The target is the biotin carboxyl carrier protein of acetyl-CoA carboxylase, from the Bacteroidota/Chlorobiota group.

Target sequence: MEEKAKKPRFKSITVDETTYKTYTTKKFDERKPWEPDNPFKMVTFIPGTILKIFVKEGQEVKKGDTLLILEAMKMENEILAEINAKVKKIHAKVGDKIPKDYLFIEFE

Starting antibody Fv, with heavy (HC) and light (LC) chains each numbered sequentially: VH: QVQLVQSGAEVKKPGASVKVSCKASGYTFTDYAINWVRQAPGQGLEWMGEIILVDDNTYYDEKFQGRVTMTRDTSISTAYMELSRLRSDDTAVYYCARTNVKRREGMDYWGQGTTVTVSS VL: DIQMTQSPSFLSASVGDRVTITCRASQSVKSYLAWYQQKPEKAPKRLIYKASTLQSGVPSRFSGSGSGTEFTLTISSLQPEDFATYYCQQYRGTTGTFGQGTKLEIK

Computed backbone of the complex, before any changes:
Amino acid sequence: MEEKAKKPRFKSITVDETTYKTYTTKKFDERKPWEPDNPFKMVTFIPGTILKIFVKEGQEVKKGDTLLILEAMKMENEILAEINAKVKKIHAKVGDKIPKDYLFIEFE
Amino acid sequence: QVQLVQSGAEVKKPGASVKVSCKASGYTFTDYAINWVRQAPGQGLEWMGEIILVDDNTYYDEKFQGRVTMTRDTSISTAYMELSRLRSDDTAVYYCARTNVKRREGMDYWGQGTTVTVSS
Amino acid sequence: DIQMTQSPSFLSASVGDRVTITCRASQSVKSYLAWYQQKPEKAPKRLIYKASTLQSGVPSRFSGSGSGTEFTLTISSLQPEDFATYYCQQYRGTTGTFGQGTKLEIK
Repeated sequence: MEEKAKKPRFKSITVDETTYKTYTTKKFDERKPWEPDNPFKMVTFIPGTILKIFVKEGQEVKKGDTLLILEAMKMENEILAEINAKVKKIHAKVGDKIPKDYLFIEFE
Repeated sequence: QVQLVQSGAEVKKPGASVKVSCKASGYTFTDYAINWVRQAPGQGLEWMGEIILVDDNTYYDEKFQGRVTMTRDTSISTAYMELSRLRSDDTAVYYCARTNVKRREGMDYWGQGTTVTVSS
Repeated sequence: DIQMTQSPSFLSASVGDRVTITCRASQSVKSYLAWYQQKPEKAPKRLIYKASTLQSGVPSRFSGSGSGTEFTLTISSLQPEDFATYYCQQYRGTTGTFGQGTKLEIK
């Protein structure tokens, strides 16, 4: 049911030029507090290891710019910017093993 | 105008170390990475590694891991490559070259090269 | 690690000829490939990046094509200043591997 889960509900992570979307909706309610998606927060879709980071905090990016490379299941995956924005914070370092659903970059 | 100027030629004995400098001008140094590429006499280009200048992250080719150290001094817009435990087959011209980090377009500007000769 | 193989290693051609140099990757590099020209005792010069984008100031007789594992550099009408050694380079992942080079000489 989820009547008030308005738009947008998706975040995207681009892997091998494929953009992945995460959809956060929930059948009620008591379980886990519902929160709307924030398009300025990038969250991992799959677990992996950070191999290389291409951007710094404060840097302007354009849609399609490479942000970092994530190794998942022995594949190197380019993570691209989904929007034109300024990098606010990077929560990951080269070599980090990060889980699914981890906030790794914030934009402003 | 973009320029990368490298330190002068070096002659070294086997077992020594060499440190080559690459001074950048004409652009915002920390928006780029510096790659180091070498070329032995009569041979092709060999990528050694890359340093991303804003956060000091380094990425080395496996064959140089443990012998190469890439650093930078952002206050003077200069990158450095140090190669230790030199052997005669390290005799080469060593180049620095910049890449735009987020656009990923390869090496657009190159230094003039630094000849390193390793001989007993 | 990604290996890059160029062919031919050596090419003899005349002014005005159309020449093609091929570069093959051991695994997909998508479009993260550049071509460089190097003349004797000079630093390399970038000709093409992202497989097919011509560097500003490079003559239009140079073109690049391909994606994935197979790429070509074409010179449509060879000029005297084009006799040089040409290298491809992949830069997809954490490395920047070069092909072994193609020396282009005057016939």

All structures and binding changes here are computed predictions, not measurements.

The first round pairs LC K30R with LC Y32F, and computed binding goes down. Both original CDR-L1 residues meet target Glu78, Lys30 through a salt bridge and Tyr32 through packing. The swaps look conservative, but the variant has no reliable pose, and the cost cannot be assigned to either alone.

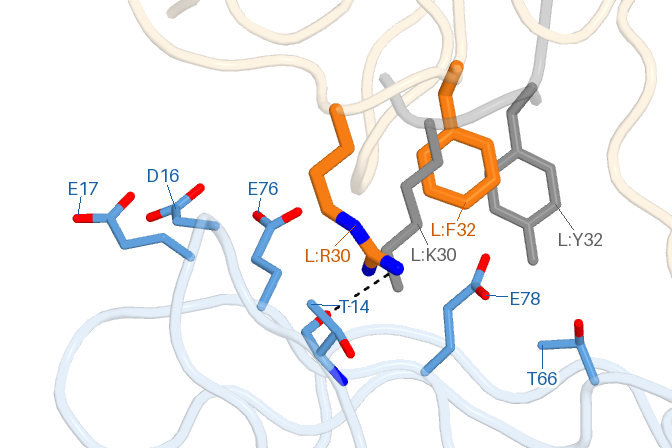
LC K30R and Y32F near target Thr66, Glu76 and Glu78, with old side chains gray, new ones orange and target residues blue. Each close-up shows one of several predicted models, with close polar atoms joined by dashes; the description keeps to bonds found in a majority of the models.

HC V101Y, in CDR-H3, leaves computed binding about level. Tyrosine rests against target Phe54 as valine does, and adds a hydrogen bond to its backbone. HC Arg103 gains a bond to the backbone of target Lys63, while HC Ile52 leaves target Lys52. These changes may offset each other, and valine stays.

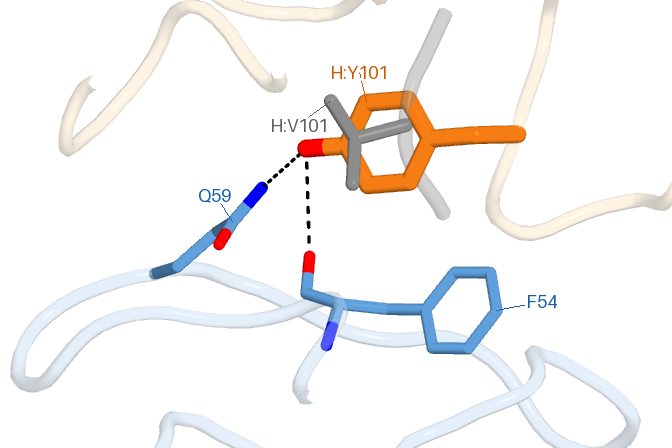
HC V101Y beside target Phe54 and Gln59.

With LC R92H, the calculation again shows little preference. This CDR-L3 arginine bonds to the backbone of target Glu76 and pairs with Glu78, whereas histidine only packs against Glu76. Target Glu78 also loses LC Lys30 but gains bonds to HC Arg104 and LC Tyr32, which may compensate. The swap is not kept.

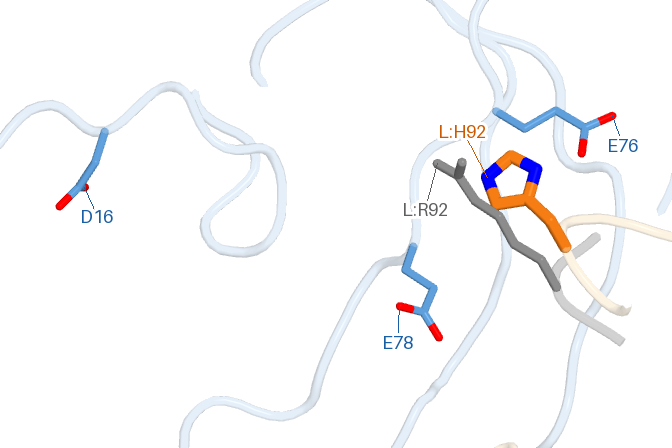
LC R92H with target Asp16, Glu76 and Glu78.

HC R104W is disfavored by the calculation. The CDR-H3 arginine lies against target Phe54 and Thr66, and with tryptophan the complex cannot be placed confidently. The rigid double ring may fit poorly where a flexible chain sits comfortably.

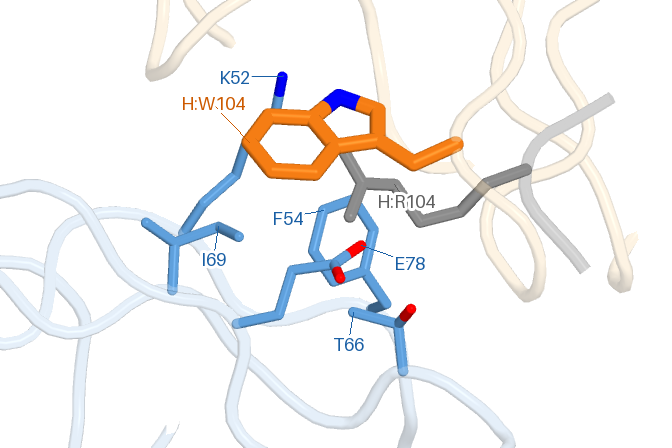
HC R104W among target Phe54, Thr66 and Glu78.

The next round makes HC L53H, and computed binding goes up. Leucine at this CDR-H2 position has no steady partner, but histidine packs against target Lys56, and neighboring HC Val54 picks up target Val55. A polar ring plausibly suits the surroundings of a lysine better than a purely hydrophobic chain. This becomes the working design.

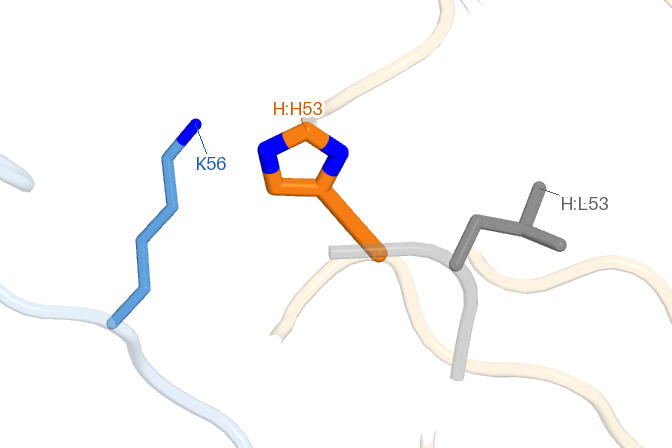
HC L53H beside target Lys56.

HC V54Q makes no appreciable difference to computed binding. Glutamine gives up valine's packing against target Val55 and finds no lasting replacement, while HC Tyr59 gains contact with target Val94. The valine contact seems dispensable, though the working design retains it.

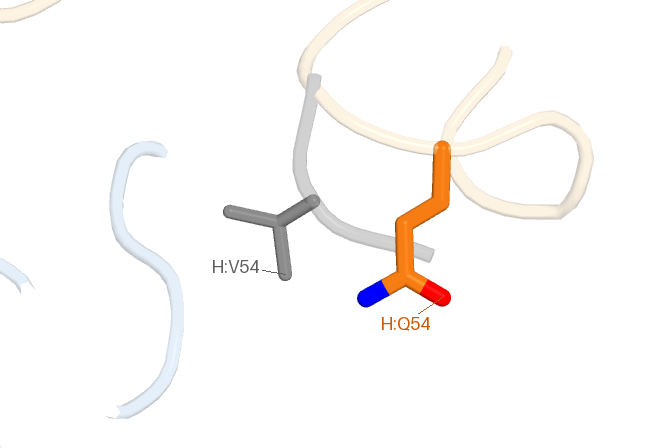
HC V54Q, with the old binder laid onto the new pose.

Combining HC R103K with LC G93D sends computed binding sharply down. HC Arg103 forms a salt bridge with target Asp65 while sitting near the like charge of target Lys62. LC Gly93 just grazes target Lys52, Ile69 and Glu76. An aspartate there could crowd the interface or repel Glu76, but there is no dependable pose and neither swap is tested alone. Both are dropped.

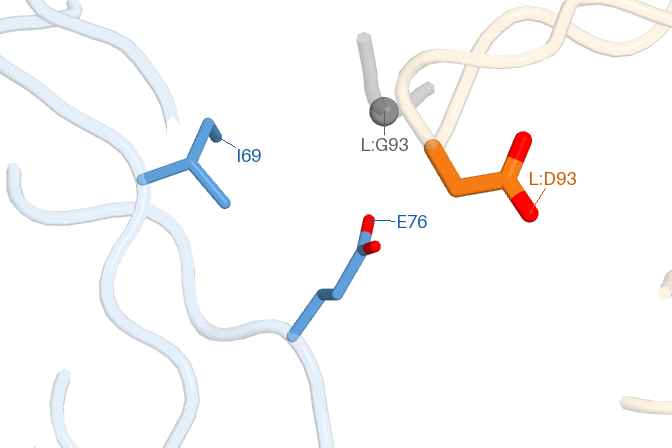
LC G93D near target Ile69 and Glu76.

Computed binding also falls with HC Y59L. The CDR-H2 tyrosine packs against target Lys52, and the leucine variant's placement is uncertain. A broad aromatic face probably supports the long lysine chain better than a shorter, branched group can.

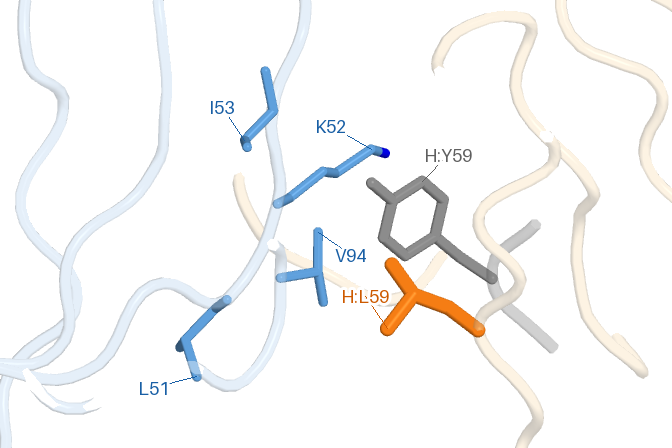
HC Y59L with target Leu51, Lys52, Ile53 and Val94.

LC S31D comes out neutral in the calculation. Neither serine nor aspartate holds a target contact from this CDR-L1 position, which may explain why the added charge matters so little. Serine remains.

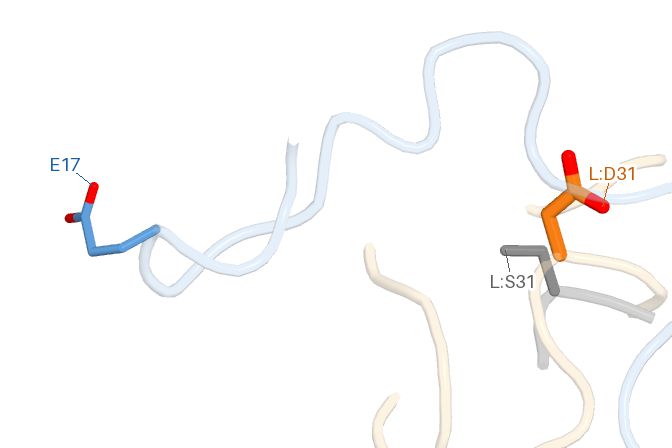
LC S31D and target Glu17.

HC E50I together with HC H53T is disfavored by the calculation. The pair removes the salt bridge from HC Glu50 to target Lys52 and replaces the histidine that rests on target Lys56. Either loss could matter, and no trustworthy pose emerges to help distinguish them.

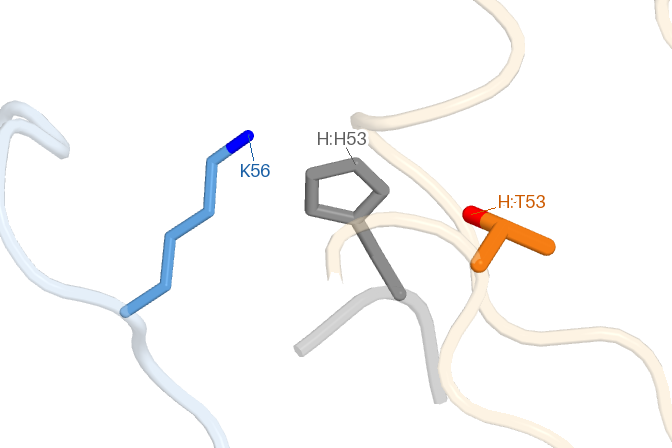
HC H53T near target Lys56, with the variant laid onto the earlier design's pose.

A round combining HC V101W and HC R104Y holds computed binding roughly steady. Tryptophan extends the packing from target Phe54 to Val55 and Gln59, but tyrosine loses arginine's hold on target Phe54 and Thr66. HC Lys102 also loses contacts, including a salt bridge to target Asp65. Gains and losses appear to balance, and neither swap is carried forward.

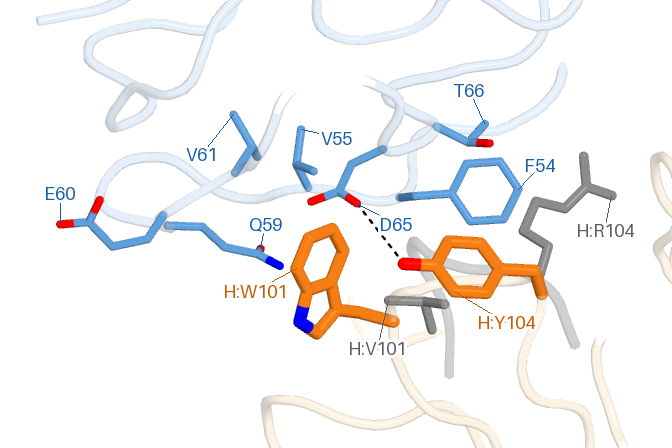
HC V101W and R104Y around target Phe54, Val55, Gln59 and Thr66.

After HC E50D, computed binding is essentially unchanged. The shorter acid still forms the salt bridge with target Lys52, suggesting that charge matters more than length. Nearby, HC Tyr59 loses its packing on that lysine, while LC Thr94 gains backbone hydrogen bonds to target Lys52 and Glu76. The working design keeps glutamate.

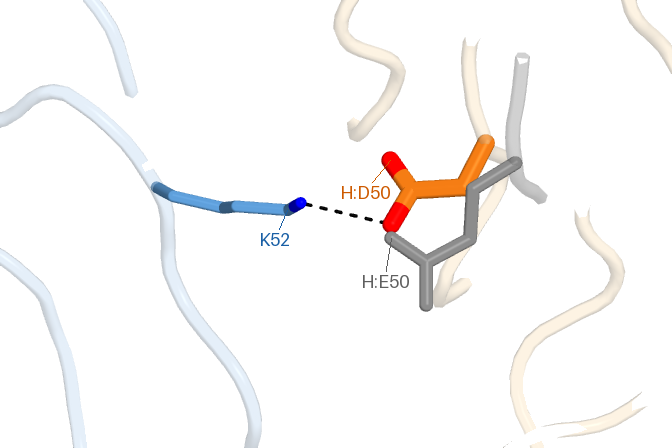
HC E50D beside target Lys52.

HC R103E is strongly favored by the calculation. Arginine pairs with target Asp65 but also brings positive charge close to target Lys62. Glutamate has no steady contact, and HC Lys102 stops packing against target Asp65. Relief of repulsion from a lysine-rich surface is a plausible reason, although the contacts alone do not explain so large a gain. Glu103 joins His53 in the working design's HC.

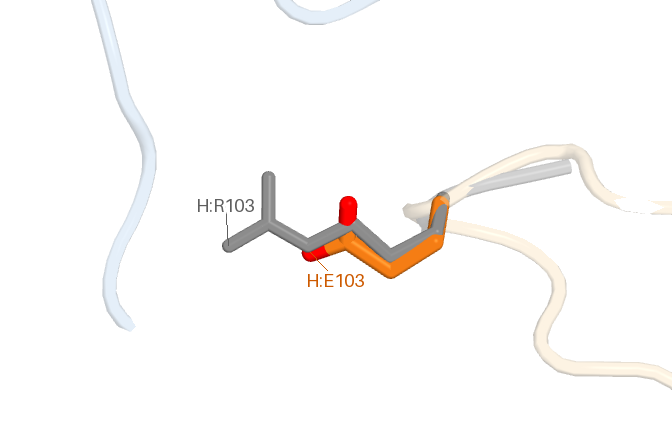
HC R103E, with the old binder laid onto the new pose.

HC V101Y returns alongside HC K102P, and computed binding rises. Tyrosine keeps the packing on target Phe54, packs against and hydrogen-bonds to Lys52, and makes a backbone hydrogen bond with Gln59. Proline gives up lysine's bonds to target Glu60 and Asp65 and lies against Val55 and Asp65. HC His53 also gains hydrogen bonds to target Gln59 and the Phe54 backbone.

Proline may stiffen CDR-H3 in a shape that suits the tyrosine. However, tyrosine's neutral result comes from an earlier background and proline is never tried alone, so the credit belongs to the pair. Both enter the working design.

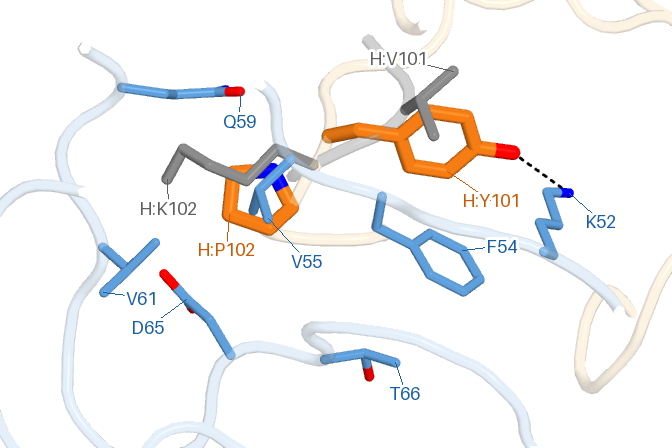
HC V101Y and K102P with target Lys52, Phe54, Val55, Gln59 and Asp65.

With HC Y59S, computed binding drops steeply. In the working design, tyrosine both packs against target Lys52 and hydrogen-bonds to the backbone of Leu51. Serine hardly reaches the lysine, and new packing between LC Thr94 and target Leu51 does not make up the difference. As with leucine, the result suggests a need for tyrosine's ring and reach.

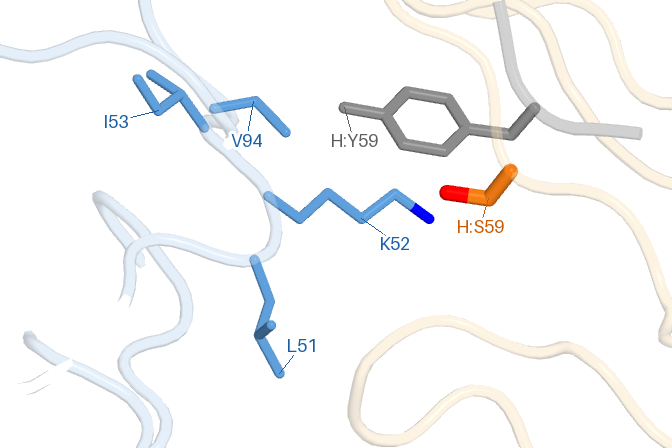
HC Y59S with target Leu51, Lys52, Ile53 and Val94.

HC E50M is heavily disfavored by the calculation. Methionine is close to glutamate in size but cannot form its salt bridge with target Lys52, and the model finds no convincing pose. Read alongside the tolerated aspartate and the disfavored isoleucine-containing pair, this points to negative charge as the important feature.

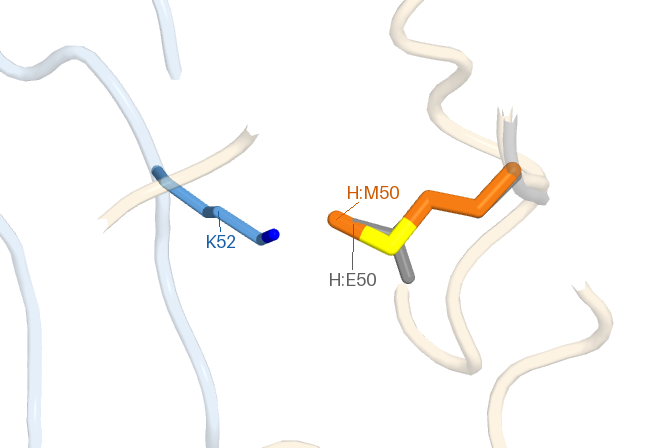
HC E50M near target Lys52, with the variant laid onto the earlier design's pose.

The best design overall carries HC L53H, V101Y, K102P and R103E, with the LC unchanged. Its computed binding is far above that of the start, and its interface is predicted with confidence.

Final sequence: VH: QVQLVQSGAEVKKPGASVKVSCKASGYTFTDYAINWVRQAPGQGLEWMGEIIHVDDNTYYDEKFQGRVTMTRDTSISTAYMELSRLRSDDTAVYYCARTNYPEREGMDYWGQGTTVTVSS VL: DIQMTQSPSFLSASVGDRVTITCRASQSVKSYLAWYQQKPEKAPKRLIYKASTLQSGVPSRFSGSGSGTEFTLTISSLQPEDFATYYCQQYRGTTGTFGQGTKLEIK

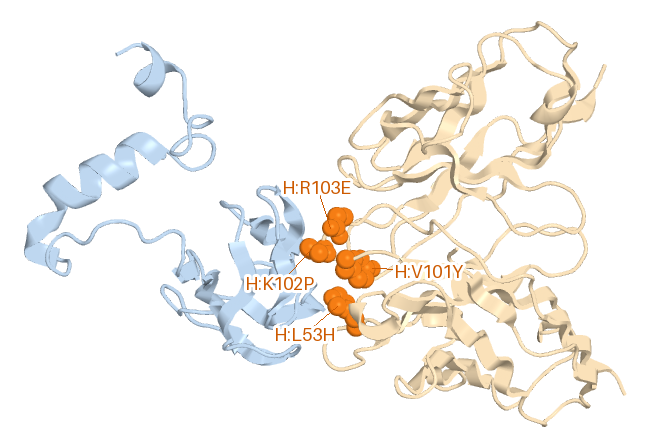
The whole final complex, with the target pale blue, the binder pale orange and side chains that differ from the start as orange spheres.

The predictions favor a binder that surrounds target Lys52, with an acid at HC 50 and tyrosine at HC 59. Along the target's Phe54 to Gln59 stretch, they favor histidine at HC 53 and the pairing of HC Tyr101 with Pro102, which together supply packing and hydrogen bonds. At HC 103 they prefer glutamate to arginine, even though it ends up near the like charge of target Asp65. Target Glu78 is held by LC Lys30, Tyr32 and Arg92, although histidine is tolerated at LC 92.

The calculation argues against removing the charge at HC 50, shrinking HC Tyr59 or placing tryptophan at HC 104. It also disfavors LC K30R with Y32F, and HC R103K with LC G93D, each known only as a pair. Extra contacts alone are a poor guide, since several swaps add them and leave predicted binding where it is.